User: The target is liver-like fatty acid-binding protein 2 from Branchiostoma: MPFDIGKTNGTWKVNRTSDNYIQLLGKLGVPEDIAKKSLDAEYPLQMTVSGDSFSSKMEVMGKTVENSYTLGVEGMEQDALGKTRKVTYTQEGDCLVSVYPDYDGMGLVFRHSRRFLDDNTLHLDMTVGDLEGWSESKRC

The starting binder is a nanobody: EVQLQASGGGLVQAGGSLRLSCAASRSFTIYEIMGWYRQAPGKQRELVASITIYGDTNYPDSVKGRFAISRDNAENTVYLQMNSLKPEDTAVYYCNTATFFNLSFWGQGTQVTVSS

Computed backbone of the complex, before any changes:
Amino acid sequence: MPFDIGKTNGTWKVNRTSDNYIQLLGKLGVPEDIAKKSLDAEYPLQMTVSGDSFSSKMEVMGKTVENSYTLGVEGMEQDALGKTRKVTYTQEGDCLVSVYPDYDGMGLVFRHSRRFLDDNTLHLDMTVGDLEGWSESKRC
Amino acid sequence: EVQLQASGGGLVQAGGSLRLSCAASRSFTIYEIMGWYRQAPGKQRELVASITIYGDTNYPDSVKGRFAISRDNAENTVYLQMNSLKPEDTAVYYCNTATFFNLSFWGQGTQVTVSS
């Protein structure tokens, strides 16, 4: 079954991780204090799906950030601070995969693969440069 | 965990000015928006200013034109310049950082009292 993007809608919390998860987030530029606290935080996912396209929405300090993607098509993703990055989303079996060919502007490749273990559990594999790890989140 | 230390509050007459400071224990990151909130007795806490690491600012209409947020990256410090103060600006002011990881870190508040 292909990955059901619409099923990601809801509120999630990290349940378990690989031992190197904080190190993985650090390689993406996330400070240790933020990374550690993220393990205790609930996070919403808001997705709207239309055919091979989907959009995501998030709110930070009263600002709404919305991005749209078409599967298999390289696009630009804007973060809450207005910085943009190239990304391509694909369906690969039961996984939704995103690849950033240059996440940090200095050649860092970031691959993020998502699959449902069940309706309430997401498994996320990450490759950041040559470092690999994973996390799992539970629906709240 | 980042420590945020707010200071600069006090008593001021209407029409006066105050400058609040918020010192951080580390450099601010590309994942953070720095902000000032205020809370008057019996009211909800409200955003009064925010600034990104790139210098983009945001203000609600209630303070726009009177308040200015700025930062000093060398000192890891964010400032709130408050001009043309009104009694309705009386509140405890809090600085924070927020991320798009749905996390925020808060400093202790500093009291601002504006007398008529």

Where is the site?

Advisor: It spans the target's helical region from L25 to A41, the strands and loop from E59 to K63, and L81 and K83. Numbering is sequential along each chain, with no antibody scheme. All structures and binding changes here are predicted, not measured. Each trial edits the template, meaning the best design so far.

User: So if I introduce R26K+F101Y+L103R, does binding go down?

Advisor: Yes, predicted binding drops. The edits keep a positive charge in CDR1 and add a hydroxyl and a charge to CDR3. Neither this variant nor the start docks reliably, so contacts cannot explain the drop.

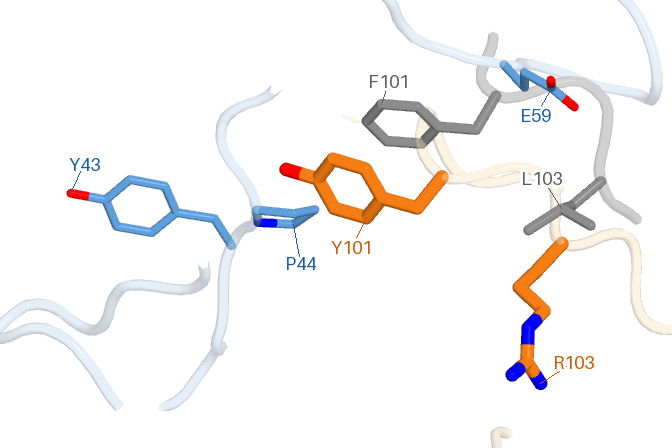
F101Y and L103R near target Y43, P44 and E59, with the old binder laid onto the new pose; old side chains are gray, new ones orange and target residues blue. The close-ups each come from a single predicted structure, whose polar contacts are dashed; the text goes by what most predictions agree on, which may be fewer bonds.

User: If I30Q+Y31F+F100V went in, would the complex be more or less stable?

Advisor: Far more stable in the prediction, and this becomes the template. A defined pose appears, with CDR1's F31 against target G29 and V30. Binder Q30 grazes target M61 and L81, and CDR3's V100 grazes target V60 and M61. Phenylalanine plausibly suits its nonpolar patch, but this trial cannot separate the edits.

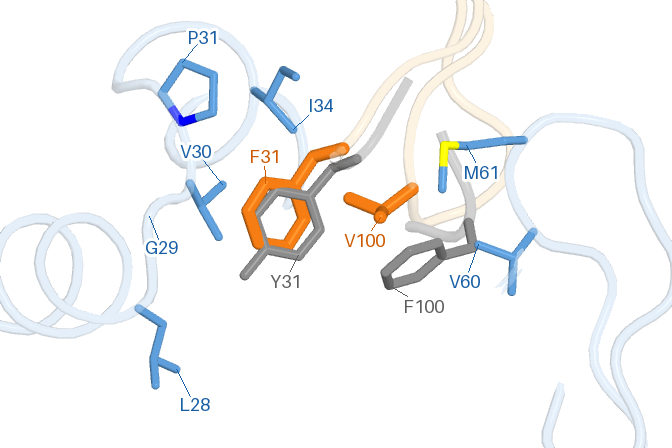
Y31F and F100V with target G29, V30, V60 and M61.

User: Is R26F+Y54F+F105Y worse at binding than the template?

Advisor: Yes, it is predicted to be far worse, with no dependable pose. In the template, R26 forms a salt bridge with target D33, CDR2's Y54 rests on target L81 and K83, and CDR3's F105 covers target D33, I34 and K37. Phenylalanine cannot keep that bridge, though any of the edits could be responsible.

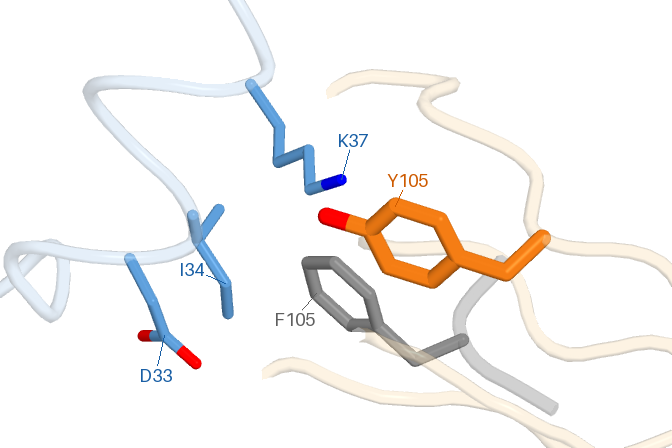
F105Y with target D33, I34 and K37.

User: Is Q30I+A98F+T99Y tolerated without loss of affinity?

Advisor: No, much predicted affinity is lost. Binder position 30 stays peripheral. In CDR3, F98 adds target V60 to alanine's contact with M61, and Y99 adds target P31 to threonine's contact with I34. But the pose moves, and binder V2 and R26 lose contacts with target D33. The larger rings may push the binder out of place.

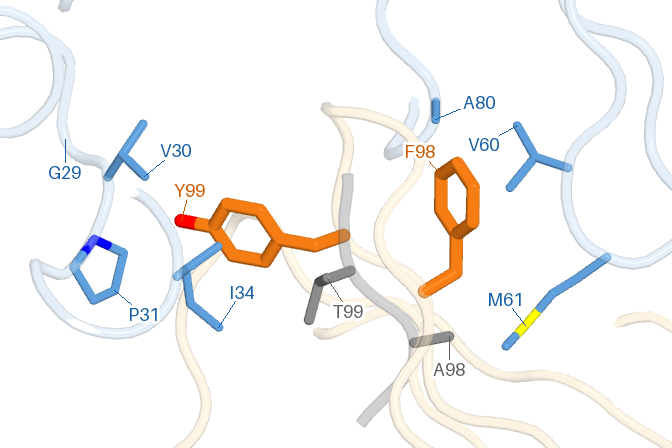
T99Y and A98F with target P31, I34, V60 and M61.

User: If I introduce S104D, does binding go down?

Advisor: No, predicted binding rises sharply, and the edit joins the template. This CDR3 serine has no steady target contact, while aspartate just reaches target K37. Binder R26 and F31 gain packing against target I34, and binder F101 against K37, although binder E1 loses its salt bridge to that lysine. A negative charge near K37 may help settle the loops.

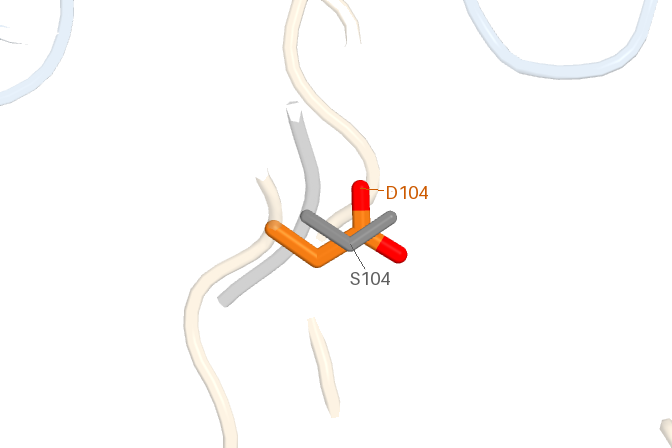
S104D, with no target residue close enough to draw.

User: With Q30T+F101E+L103Y, would the complex be more or less stable?

Advisor: Far less stable, as modelled, and its placement becomes uncertain. The template's Q30 hardly meets the target, but its F101 lies on target I34, K37 and S38, and its L103 on target K37, D40 and A41. Replacing a packed ring with a charged glutamate is a plausible cause, though it is not isolated.

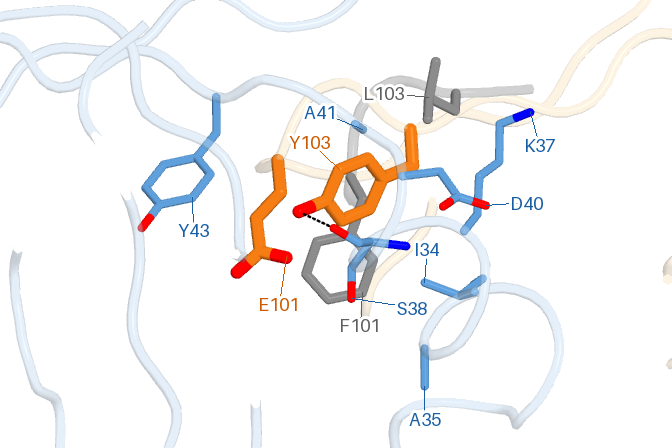
L103Y and F101E with target I34, K37, S38, D40 and A41.

User: Is T99S worse at binding than the template?

Advisor: Yes, far worse by prediction. Serine still touches target I34, as threonine does, but binder R26, F31 and E32 all lose that residue. New contacts elsewhere, including binder L103 with I34, do not compensate. Threonine's methyl group may organize the surrounding packing.

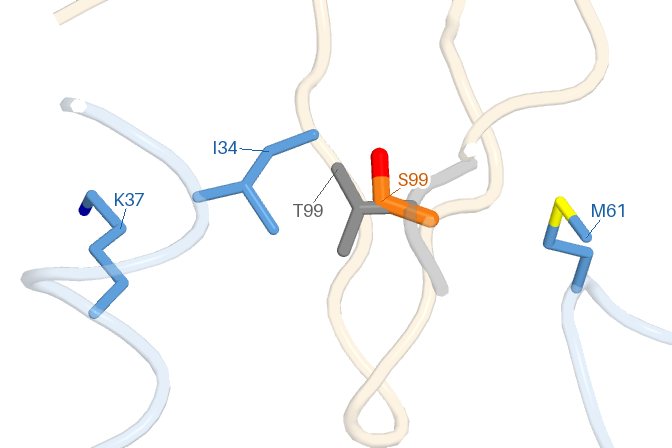
T99S with target I34, K37 and M61.

User: Is F101Y tolerated without loss of affinity?

Advisor: No, computed affinity falls steeply. The ring keeps target I34 and S38 but loses K37, and binder R26 and F31 come away from I34. The added hydroxyl may fit poorly against this helix.

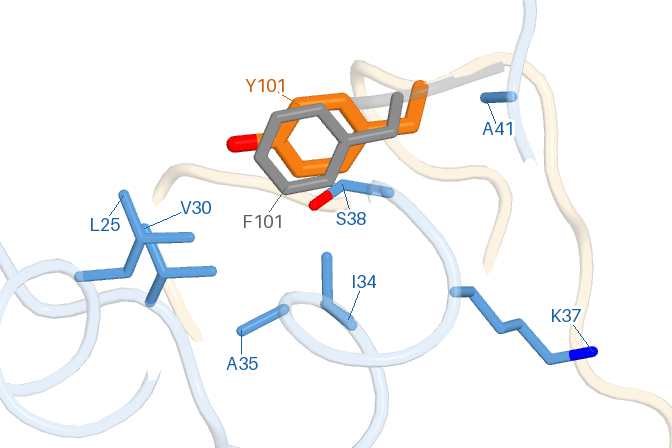
F101Y with target I34, K37 and S38.

User: So if I introduce N102G, does binding go down?

Advisor: Yes, predicted binding drops a long way. This CDR3 asparagine hydrogen-bonds to the backbone of target E59 and M61, whereas glycine makes no lasting contact and the binder shifts. The edit probably removes an anchor and loosens the loop.

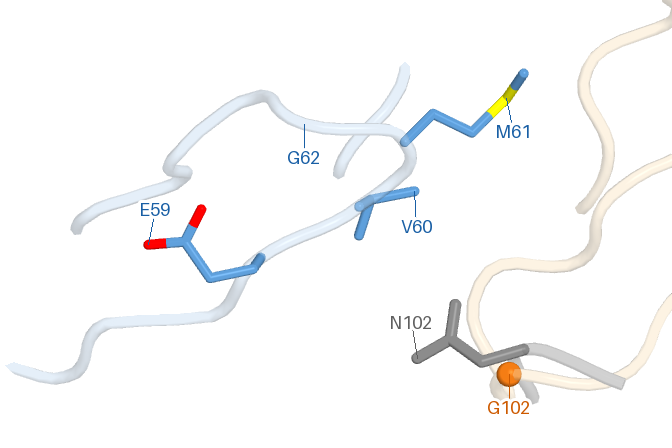
N102G with target E59, V60, M61 and G62.

User: If L103F went in, would the complex be more or less stable?

Advisor: About equally stable in the prediction, so the template keeps leucine. Phenylalanine retains target K37 and A41, gives up D40 and adds I34 and S38. As the pose adjusts, binder F31 and E32 lose target I34, so gains and losses may cancel.

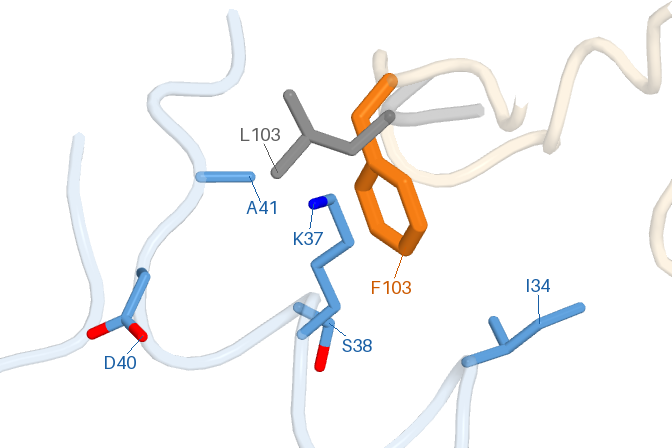
L103F with target I34, K37, S38, D40 and A41.

User: Is F31Y+I33L+A98L worse at binding than the template?

Advisor: No, it is predicted to be about equivalent, and the template stays. Binder Y31 keeps phenylalanine's contacts and adds hydrogen bonds to the target's L28 backbone and the target's Y103. In CDR1, L33 keeps target M61 but loses K63 and L81, while CDR3's L98 packs against M61, which alanine only brushes. These changes appear to balance.

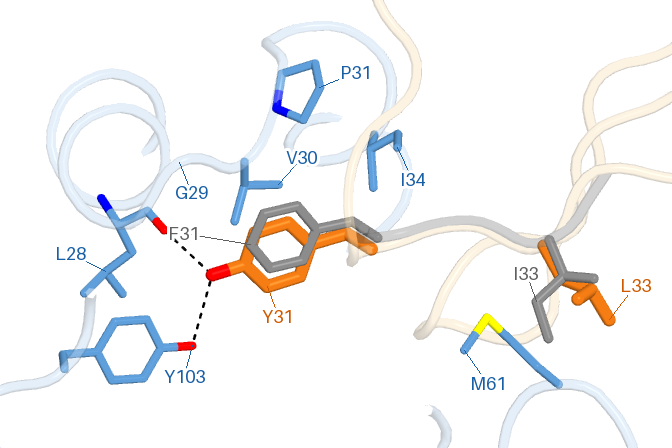
F31Y and I33L with target L28, V30, I34, M61 and Y103.

User: Is F31Y alone tolerated without loss of affinity?

Advisor: No, predicted affinity is lost. The same hydrogen bonds form, but the ring and binder R26 lose target I34, and binder F101 loses target K37. The new bonds apparently do not repay the lost packing. This suggests that I33L, A98L or both offset the cost in the previous trial.

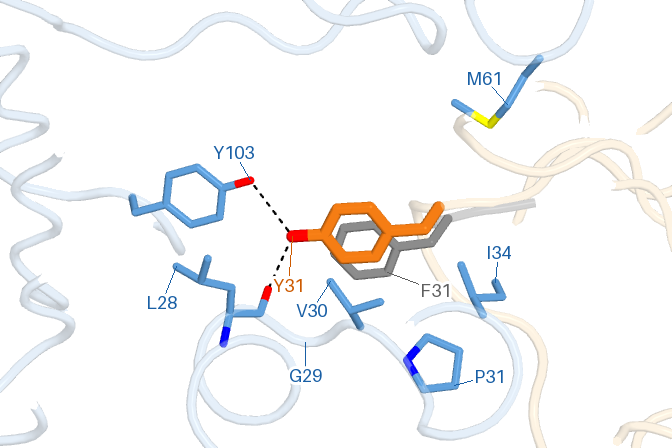
F31Y with target L28, G29, V30, I34 and Y103.

User: If I introduce I33Q+V100F+N102D, does binding go down?

Advisor: Yes, predicted binding drops heavily, and no clear pose remains. Binder I33, which sits on target M61, K63 and L81, turns polar. Binder V100, which skims target I34, V60 and M61, grows bulky. Aspartate also lacks the amide donor that binder N102 may use on the target backbone. Each could contribute.

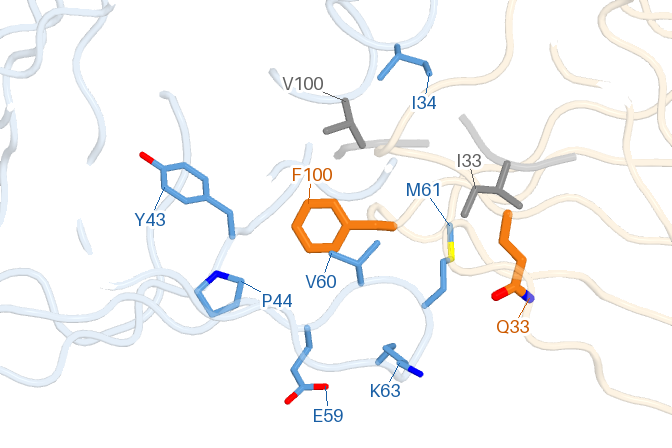
I33Q and V100F with target I34, V60, M61 and K63.

User: With F31I+F101L+F105I, would the complex be more or less stable?

Advisor: Far less stable, as computed. Each phenylalanine touches target I34, and none of the replacements does. In the altered pose, binder I31 meets target V30 and P31, binder L101 meets V30, and binder I105 keeps only target K37. Hydrophobicity alone seems insufficient, and at least some of these positions probably need a broad ring.

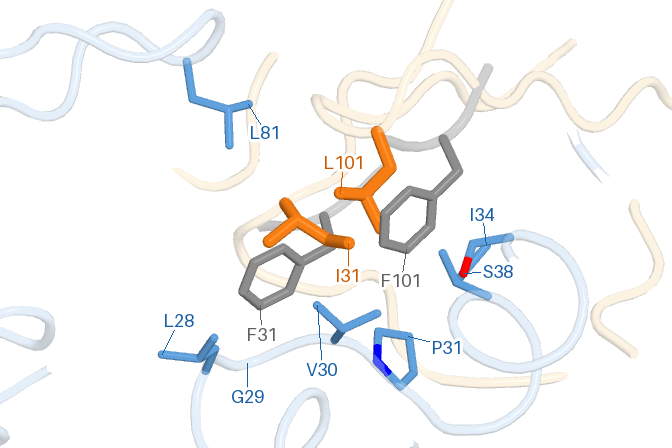
F31I and F101L with target V30, P31, I34 and S38.

User: Is R26M+L103E+F105R worse at binding than the template?

Advisor: Yes, it is expected to be far worse, and it cannot be placed reliably. Methionine cannot form binder R26's salt bridge with target D33. The other edits put charges where binder L103 and F105 lie along the target's D33 to A41 stretch. That surface may favor nonpolar packing despite its own charges, but the effects are not separated.

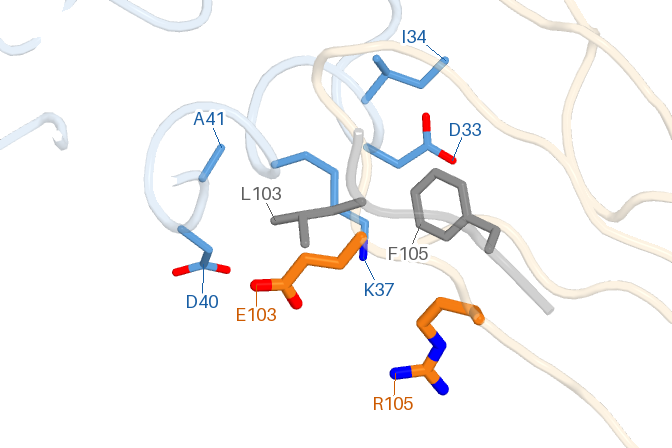
F105R and L103E, with the variant laid onto the earlier design's pose, near target D33, I34, K37, D40 and A41.

User: Is Y54F tolerated without loss of affinity?

Advisor: No, modelled affinity falls greatly and the pose becomes uncertain. Only the hydroxyl is removed, so it seems important. The template's tyrosine rests against target L81 and K83 with no evident hydrogen bond to them, so the contacts do not explain a loss this large.

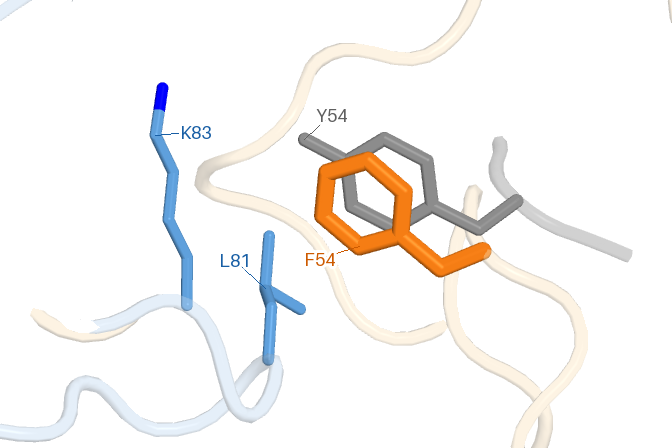
Y54F with target L81 and K83.

User: So if I introduce T29V, does binding go down?

Advisor: Yes, predicted binding drops sharply, leaving no trustworthy pose. This CDR1 threonine leans on target P31. Valine has nearly the same shape, with a methyl replacing the hydroxyl, so that contact offers little explanation. The hydroxyl might support the loop's conformation.

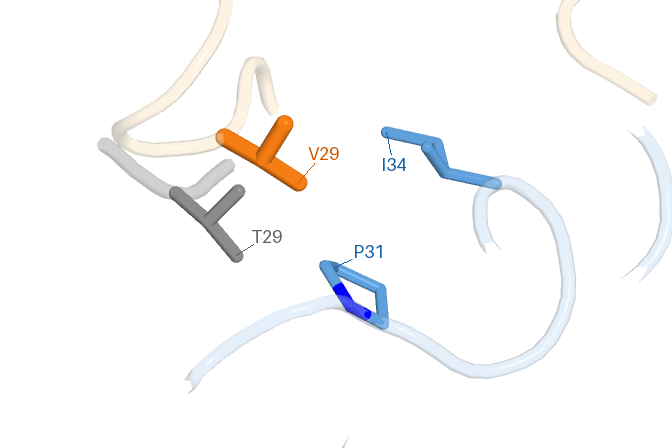
T29V with target P31 and I34.

User: Which design is best overall?

Advisor: The one carrying I30Q+Y31F+F100V+S104D, which is predicted to bind far better than the start and has a confidently modelled interface: EVQLQASGGGLVQAGGSLRLSCAASRSFTQFEIMGWYRQAPGKQRELVASITIYGDTNYPDSVKGRFAISRDNAENTVYLQMNSLKPEDTAVYYCNTATVFNLDFWGQGTQVTVSS

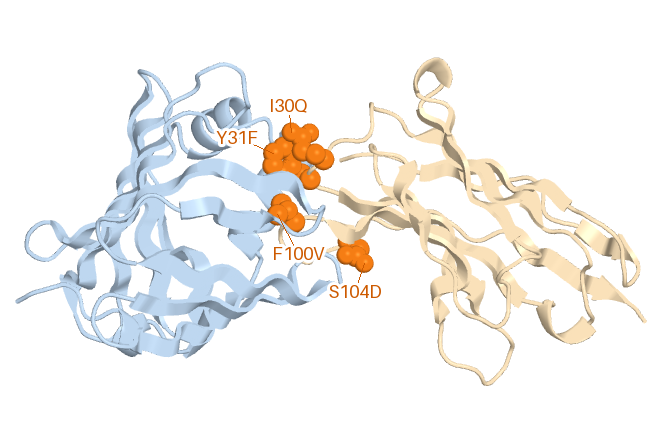
The whole final complex, with the target pale blue, the binder pale orange and side chains that differ from the start as orange spheres.

User: What does this target want from a binder?

Advisor: The predictions favor close packing around target I34 and K37, supplied by phenylalanines at binder positions 31, 101 and 105, threonine at 99, and leucine or phenylalanine at 103. They favor complementary charges at the edge, with binder R26 at target D33 and binder D104 near target K37. Beyond the helix, the favored design has N102 bonding to the backbone of target E59 and M61, I33 on target M61, K63 and L81, and Y54 on target L81 and K83. The support for binder R26, I33 and F105 comes only from contacts and combined edits.

The predictions disfavor removing the hydroxyls of binder T29 and Y54, adding one to F101 or to F31 alone, and trimming T99 or N102. Combined edits also caution against large rings at 98 and 99, and charges at 101, 103 and 105. Extra contacts seem to offer little when they disturb the packing around target I34.